Interviewer: A tryptophan sits in a helix of our target, the heme ABC exporter ATP-binding protein CcmA from the Terrabacteria group, and a nanobody is modelled against it.

The target reads: MHRLVLQGIGKRYGRLRALQGVEAQVESGEVLVVAGRNGSGKSTLLRIIAGLTRPSSGTVLLYENGRILPPEERRCRIGLVAVDVALYGELSAWENLAFLARVRGRPLSPMEAQQLLASVGLAGREDDLVSTYSSGMRQRLKYACALLHQPPVLLLDEPSANLDAAGAQMVERILAQQRERGLVVLATNDPREVAWGDRVIRLGEESL

The starting nanobody reads: EVQLVESGGGLVQAGGSLRLSCVASGITIDGRTMAWYRQPPGNERDWVATIGRIIPVYADSVKGRFTVSRDNAKNTLYLQMNSLEPEDTATYYCWDNKKNIWGQGTLVTVSS

Predicted starting complex, target first:
């Protein structure tokens, strides 16, 4: 049972206020949509939740069975799919997963890796260098990397970016599976994706 | 046709070493994800080690004792097994990820 709470999250870069006073919560079984146009702070908020960027003000809390997790344990509970998530182009898709699994302290068996890559539509491409992947294949691999440790918190920045109709169906399947084991925070400006949310927050002072 | 043929098994005393070989035909092993598995007597097949293009990964039970490698010129995958224990007794299998093909196995027996 997980609950994510954002208490007054703010972020400044010099005089630019990327985020101001963001309040939200979301729990296991739910999808929180962060809606807004590009440049409204959606990606910044997801990076703050992931622990990749420190907020200028406010607090991110993750409850696991009623206990607040410290920051180091919180990072172990989070998977992130975003354009700026790095992949190692000089390694194969399998090696990208194996490296991440080693960093997380849980070695991944080859059959587990095979199943994960097949689930994101990369069956048969395990040994190809990621530098040769299309943008859609890279997006699919990012989903595999984010799901590797079966995180109870899944963060999706523009979830259907670079994906065709089959890839969009994959995203919907992943969301349904994630509701069974945790929560989602999803950043988008696509109304169809906004409609997936149980809760919606909107970023940007110009929106009504 | 793809075939994987393991060899190098045998009887060894605890603390000893063995090197297993898996010769591949019908594929070129360079750059492929391949693995070693083992099946202890009366038990399920357990994963031992995997090698990708560059990166090897090991099950916790063998980490530090076993090394997987390949020789592309001989189209052969190796498993170097050091500090063998009776628990390592099993039939060892070579496996190719892409074709999902197994060898017939080579028996390793570690006596106390």
């Amino acid at each position: 049972m997980h609950r994510l709470v954002l208490q007054g999250i703010g972020k400044r870069y010099g005089r630019l206020r990327a985020l101001q006073g963001v309040e939200a919560q979301v729990e296991s079984g739910e999808v929180l949509v962060v809606a807004g146009r590009n440049g409204s702070g959606k990606s910044t908020l997801l990076r703050i939740i992931a622990g990749l960027t420190r907020p200028s003000s406010g607090t991110v809390l993750l409850y696991e069975n009623g206990r607040i997790l410290p920051p180091e344990e919180r990072r172990c509970r989070i998977g992130l799919v975003a354009v700026d998530v790095a992949l190692y182009g000089e390694l194969s898709a399998w090696e990208n997963l194996a490296f991440l699994a080693r960093v997380r302290g849980r070695p991944l068996s080859p059959m587990e890796a095979q199943q994960l890559l097949a689930s994101v539509g990369l069956a048969g491409r395990e040994d190809d260098l990621v530098s040769t992947y299309s943008s859609g294949m890279r997006q699919r691999l990012k989903y595999a990397c984010a799901l590797l440790h079966q995180p109870p918190v899944l963060l999706l920045d523009e979830p259907s970016a670079n994906l065709d109709a089959a890839g969009a169906q994959m995203v919907e399947r992943i969301l349904a599976q994630q509701r069974e084991r945790g929560l989602v925070v999803l950043a988008t400006n696509d109304p169809r994706e906004v409609a997936w949310g149980d809760r919606v927050i909107r970023l940007g002072e110009e929106s009504l | 046709e793809v075939q994987l043929v393991e060899s190098g098994g045998g009887l060894v005393q605890a603390g000893g070493s063995l090197r297993l070989s898996c010769v591949a035909s019908g594929i070129t092993i360079d750059g492929r994800t391949m693995a070693w598995y083992r099946q202890p007597p009366g038990n399920e097949r357990d994963w031992v080690a995997t090698i990708g293009r560059i990166i090897p990964v090991y099950a916790d039970s063998v980490k530090g004792r076993f090394t997987v490698s390949r020789d592309n010129a001989k189209n052969t995958l190796y498993l170097q097994m050091n500090s063998l224990e009776p628990e390592d007794t099993a039939t060892y299998y070579c496996w190719d990820n892409k074709k999902n093909i197994w060898g017939q196995g080579t028996l390793v027996t570690v006596s106390s």

How do they meet?

Designer: That tryptophan, the target's W94, lies against the binder's T33, T50 and V57. The binder's CDR2 loop runs along target E95, while its framework covers target P110 and M111. Every structure and outcome here is computed, with no experiment behind it. Numbering is sequential along each chain, and mutations are always in the binder.

Interviewer: What does R to I at position 53 do?

Designer: Computed binding goes down sharply. In CDR2, R53 packs against target S92, E95 and L129 and hydrogen-bonds to the backbone of D127. Isoleucine keeps only L129 and a backbone bond to E95. This acidic patch probably prefers a long, positive side chain.

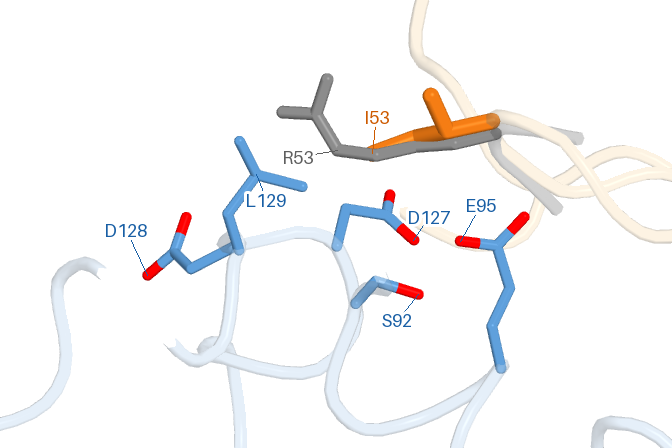
R to I at position 53 near target E95, D127 and L129, with the old side chain gray, the new one orange and target residues blue. Throughout, dashed lines are the polar contacts of just the one model drawn; the text counts only contacts that most of the models share.

Interviewer: And T to V at position 33, in CDR1?

Designer: The mutant scores level with the parent sequence. Valine gives up the hydroxyl's hydrogen bond to target D127 but keeps the backbone bond and the packing on W94. Shape seems to matter more than the hydroxyl.

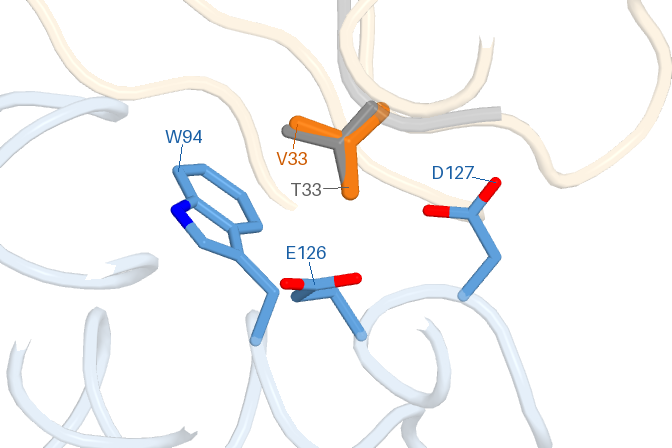
T to V at position 33, with target W94 and D127.

Interviewer: I to V at position 54?

Designer: Computed binding holds steady. This CDR2 residue bonds to target E95 through its backbone, which valine does equally well.

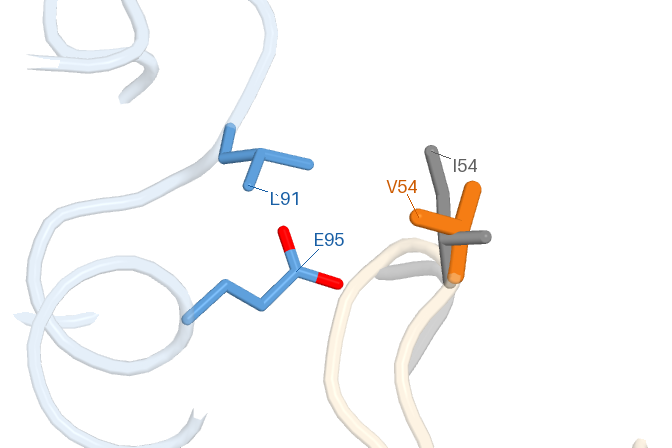
I to V at position 54, with target L91 and E95.

Interviewer: What about G to F at position 31, G to D at 52 and R to F at 53?

Designer: That scores far below the parent sequence, with no reliable pose. The glycines only graze the target, G31 at D127 and G52 at W94 and E95. Losing arginine and adding an acid near E95 could both hurt, but their effects can't be separated.

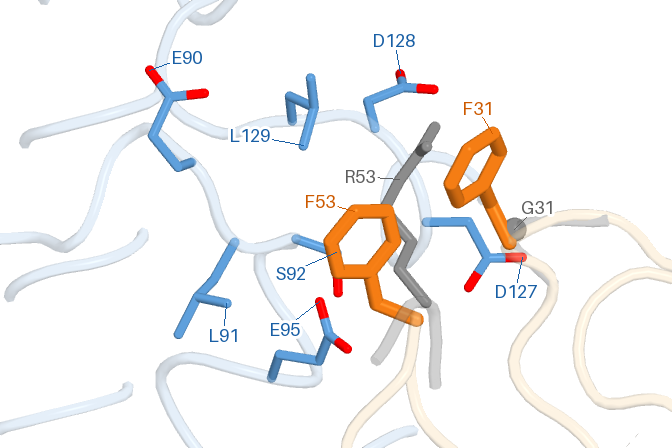
R to F at position 53 and G to F at 31, laid onto the earlier pose near target E95 and D127.

Interviewer: T to E at position 33, R to Q at 53 and I to V at 55?

Designer: Computed binding falls a long way, and the placement is uncertain. Glutamate may repel target D127, glutamine lacks arginine's charge, and valine shortens a CDR2 side chain that rests on target L91 and E95.

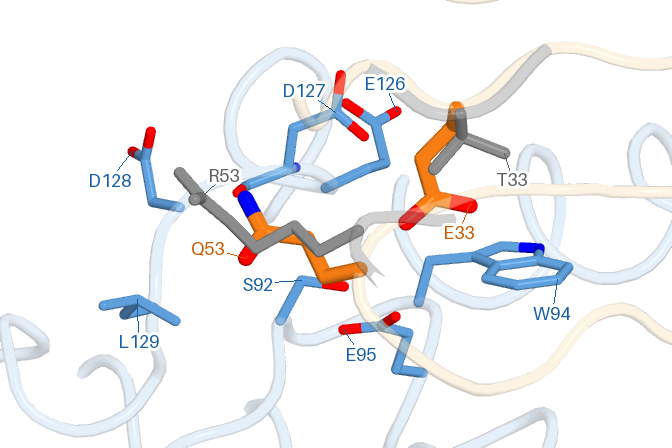
T to E at position 33 and R to Q at 53, laid onto the earlier pose near target W94, E95 and D127.

Interviewer: G to L at position 31, T to Y at 33 and I to V at 54?

Designer: This mutant scores well below the parent sequence. Tyrosine spreads over target W94, P110, E126 and D127 but loses threonine's hydrogen bonds, and leucine finds no stable partner. V54 is neutral alone, so suspicion falls on the bulkier CDR1.

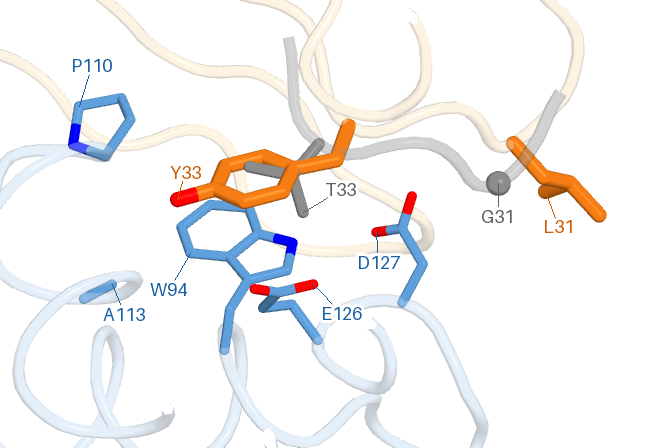
T to Y at position 33 and G to L at 31, with target W94, P110, E126 and D127.

Interviewer: I to N at position 54, I to D at 55 and W to V at 95?

Designer: Computed binding drops steeply, leaving no trustworthy pose. The binder's W95, in CDR3, normally covers target P110 and M111. Shrinking it could cost hydrophobic contact, while D55 would bring an acid near target E95.

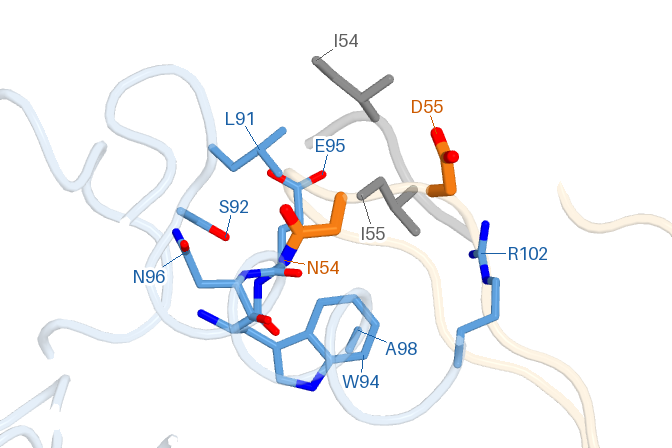
I to D at position 55 and I to N at 54, laid onto the earlier pose near target L91 and E95.

Interviewer: R to W at position 53?

Designer: It scores far below the parent sequence. Tryptophan keeps arginine's hydrogen bonds and its contact with target L129, but no longer packs on S92 or E95. Bulk and a hydrogen-bond donor apparently can't replace the charge.

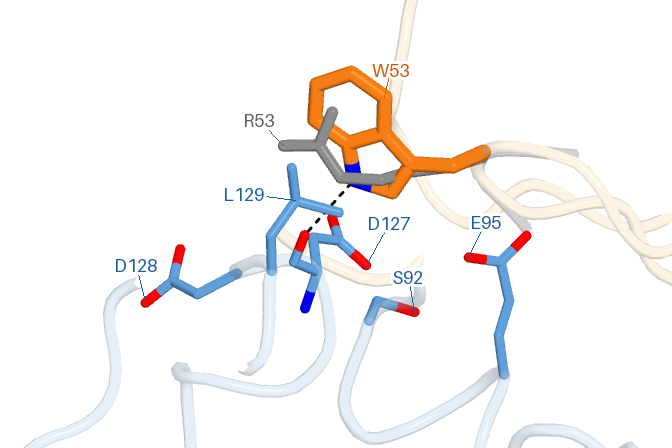
R to W at position 53, with target S92, E95, D127 and L129.

Interviewer: R to G at position 32?

Designer: Computed binding is essentially unchanged. Either residue merely brushes target D127, so this CDR1 arginine seems dispensable.

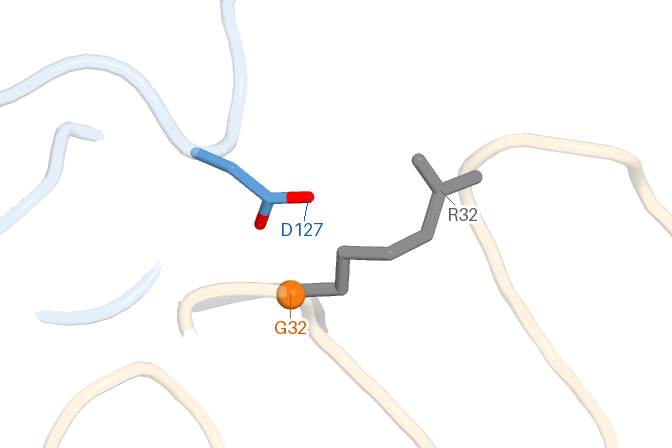
R to G at position 32, with target D127.

Interviewer: R to M at position 53?

Designer: Down goes computed binding, by a wide margin. Methionine is long and flexible but uncharged, and keeps only target L129 and the backbone bond to E95.

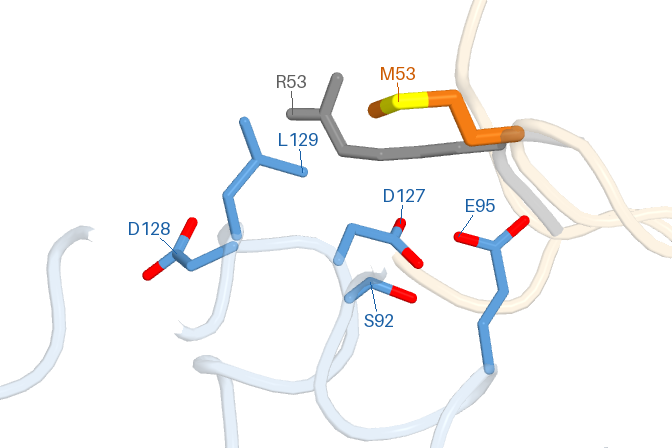
R to M at position 53, with target E95, D127 and L129.

Interviewer: I to K at position 55?

Designer: The mutant scores far below the parent sequence and has no convincing pose. Isoleucine's packing on target L91 and E95 may be hard to replace, and lysine's charge could sit badly near target R102.

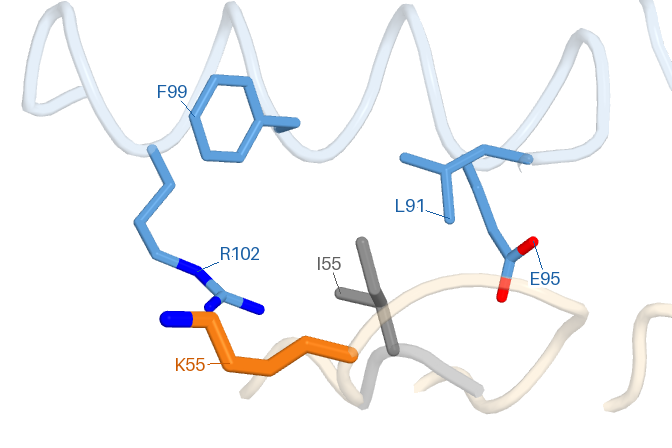
I to K at position 55, laid onto the earlier pose near target L91, E95 and R102.

Interviewer: R to N at position 32, R to Y at 53 and N to L at 97?

Designer: Computed binding goes down. Tyrosine packs on target S92 and L129 but loses the bond to D127. In CDR3, leucine trades a backbone bond to target Q114 for packing on Q114 and E126, while N32 stays peripheral. Losing R53 is the likeliest cause.

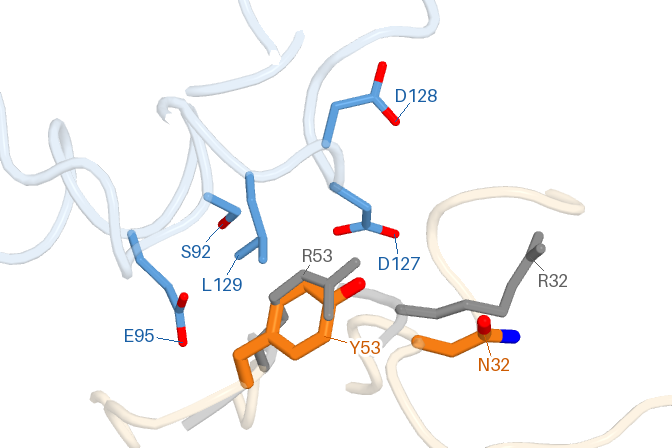
R to Y at position 53 and R to N at 32, with target S92, E95, D127 and L129.

Interviewer: I to R at position 54, P to A at 56 and N to S at 97?

Designer: This scores above the parent sequence and replaces it. R54 keeps the backbone bond to target E95, packs on L91 and bonds to the backbone of E90. Unlike proline, alanine has a backbone NH, and A56 makes a backbone bond to target R102. S97 adds a side-chain bond to Q114. Some packing by binder R53 and I55 is lost, and no single mutation can claim the gain.

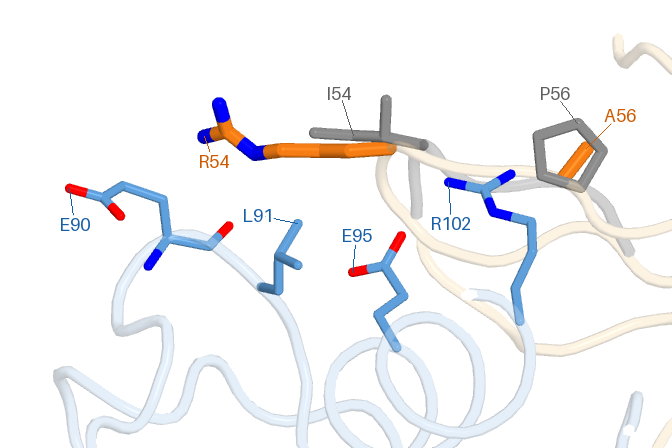
I to R at position 54 and P to A at 56, with target E90, L91, E95 and R102.

Interviewer: G to N at position 31?

Designer: It scores about even with the new parent sequence. Like glycine, asparagine hardly reaches target D127.

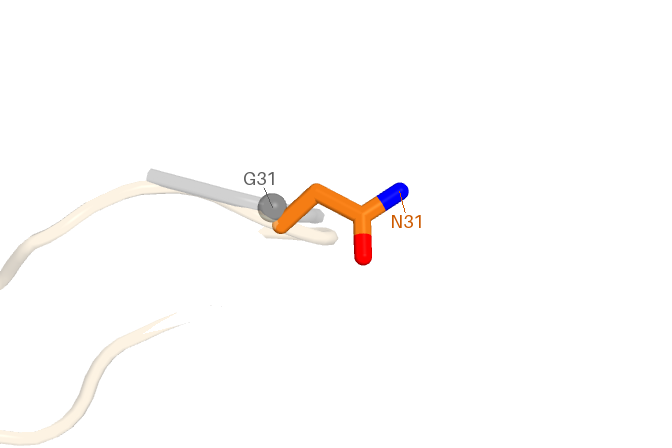
G to N at position 31, with no target residue close enough to draw.

Interviewer: G to F at position 52?

Designer: Computed binding goes down heavily. The ring gains packing on target W94, E95 and A98, but binder T33 and R53 lose hydrogen bonds to D127, and T50 leaves W94. It probably wedges its neighbours away.

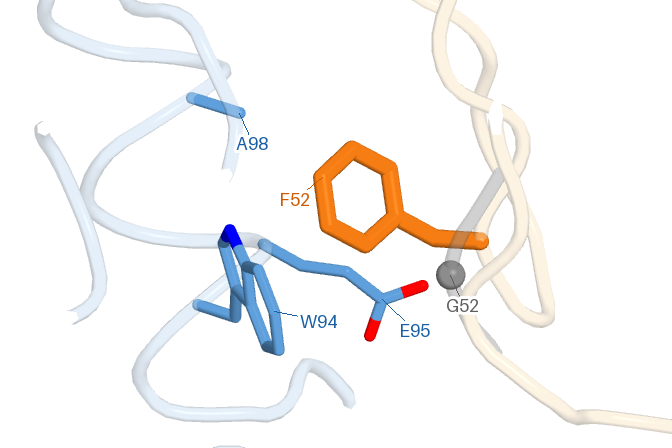
G to F at position 52, with target W94, E95 and A98.

Interviewer: V to D at position 57?

Designer: Computed binding goes up, and this mutant becomes the parent sequence. Aspartate still packs on target W94 and adds a salt bridge to R102, a plausible source of the gain. Binder Y58 takes over A56's backbone bond to R102, and binder Y37 bonds to the backbone of M111.

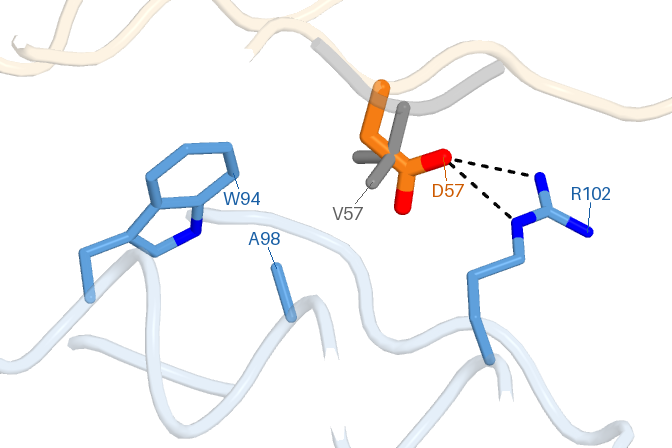
V to D at position 57, with target W94 and R102.

Interviewer: T to V at position 50, D to N at 57 and Y to H at 58?

Designer: That scores below the parent sequence. V50 keeps threonine's packing on target W94 and P110, but N57 and H58 let go of R102, and binder D60's salt bridge to it also disappears. Loosening the hold on R102 is the likely cost.

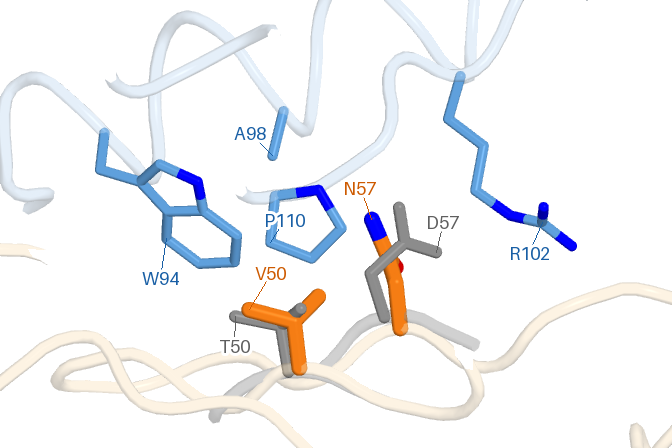
D to N at position 57 and T to V at 50, with target W94, R102 and P110.

Interviewer: S to G at position 97?

Designer: Computed binding barely moves, so the parent sequence stays. Glycine loses serine's contacts with target E126 but keeps the backbone bond to Q114, suggesting the side chain is optional.

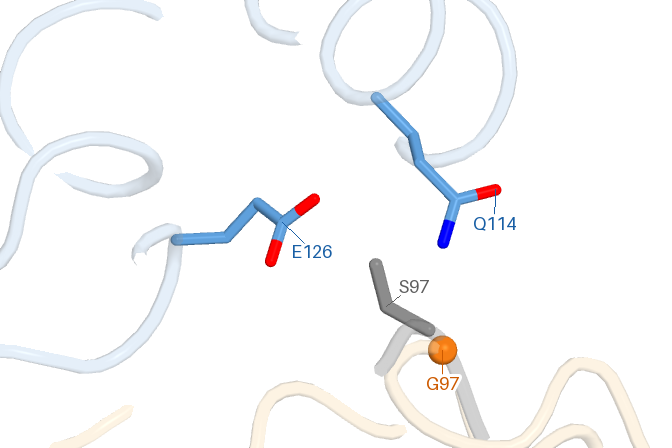
S to G at position 97, with target Q114 and E126.

Interviewer: Which design comes out best?

Designer: The one carrying R54, A56, D57 and S97. It scores far above the start, with a confidently predicted interface.

Its sequence is: EVQLVESGGGLVQAGGSLRLSCVASGITIDGRTMAWYRQPPGNERDWVATIGRRIADYADSVKGRFTVSRDNAKNTLYLQMNSLEPEDTATYYCWDSKKNIWGQGTLVTVSS

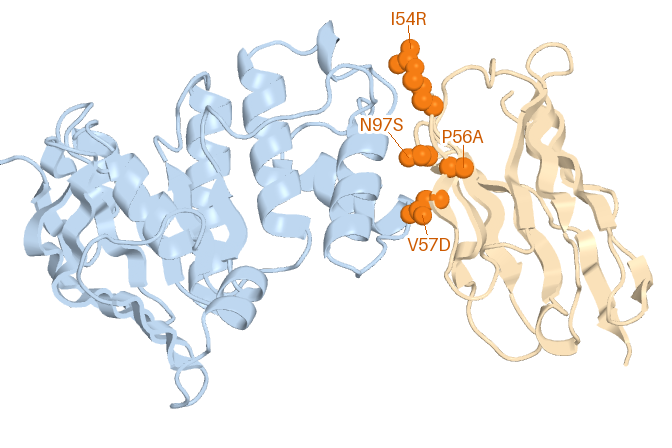
The final complex, with the target pale blue, the binder pale orange and side chains that differ from the start as orange spheres.

Interviewer: So what does this target want?

Designer: The predictions favor arginine at binder position 53, beside target E95 and D127, and an acid at 57, facing R102. They favor keeping CDR2's backbone bonds to E95, isoleucine at 55, glycine at 52 and a compact side chain at 33 against W94. The best design also pairs R54 with target E90, and covers the P110 and M111 patch with binder Y37, W47, W95 and W102, though none of these is tested alone. Positions 31, 32 and 97 tolerate the small replacements tried. Avoid an uncharged residue at 53, lysine at 55 and bulk at 52, where extra packing comes at the expense of neighbouring hydrogen bonds.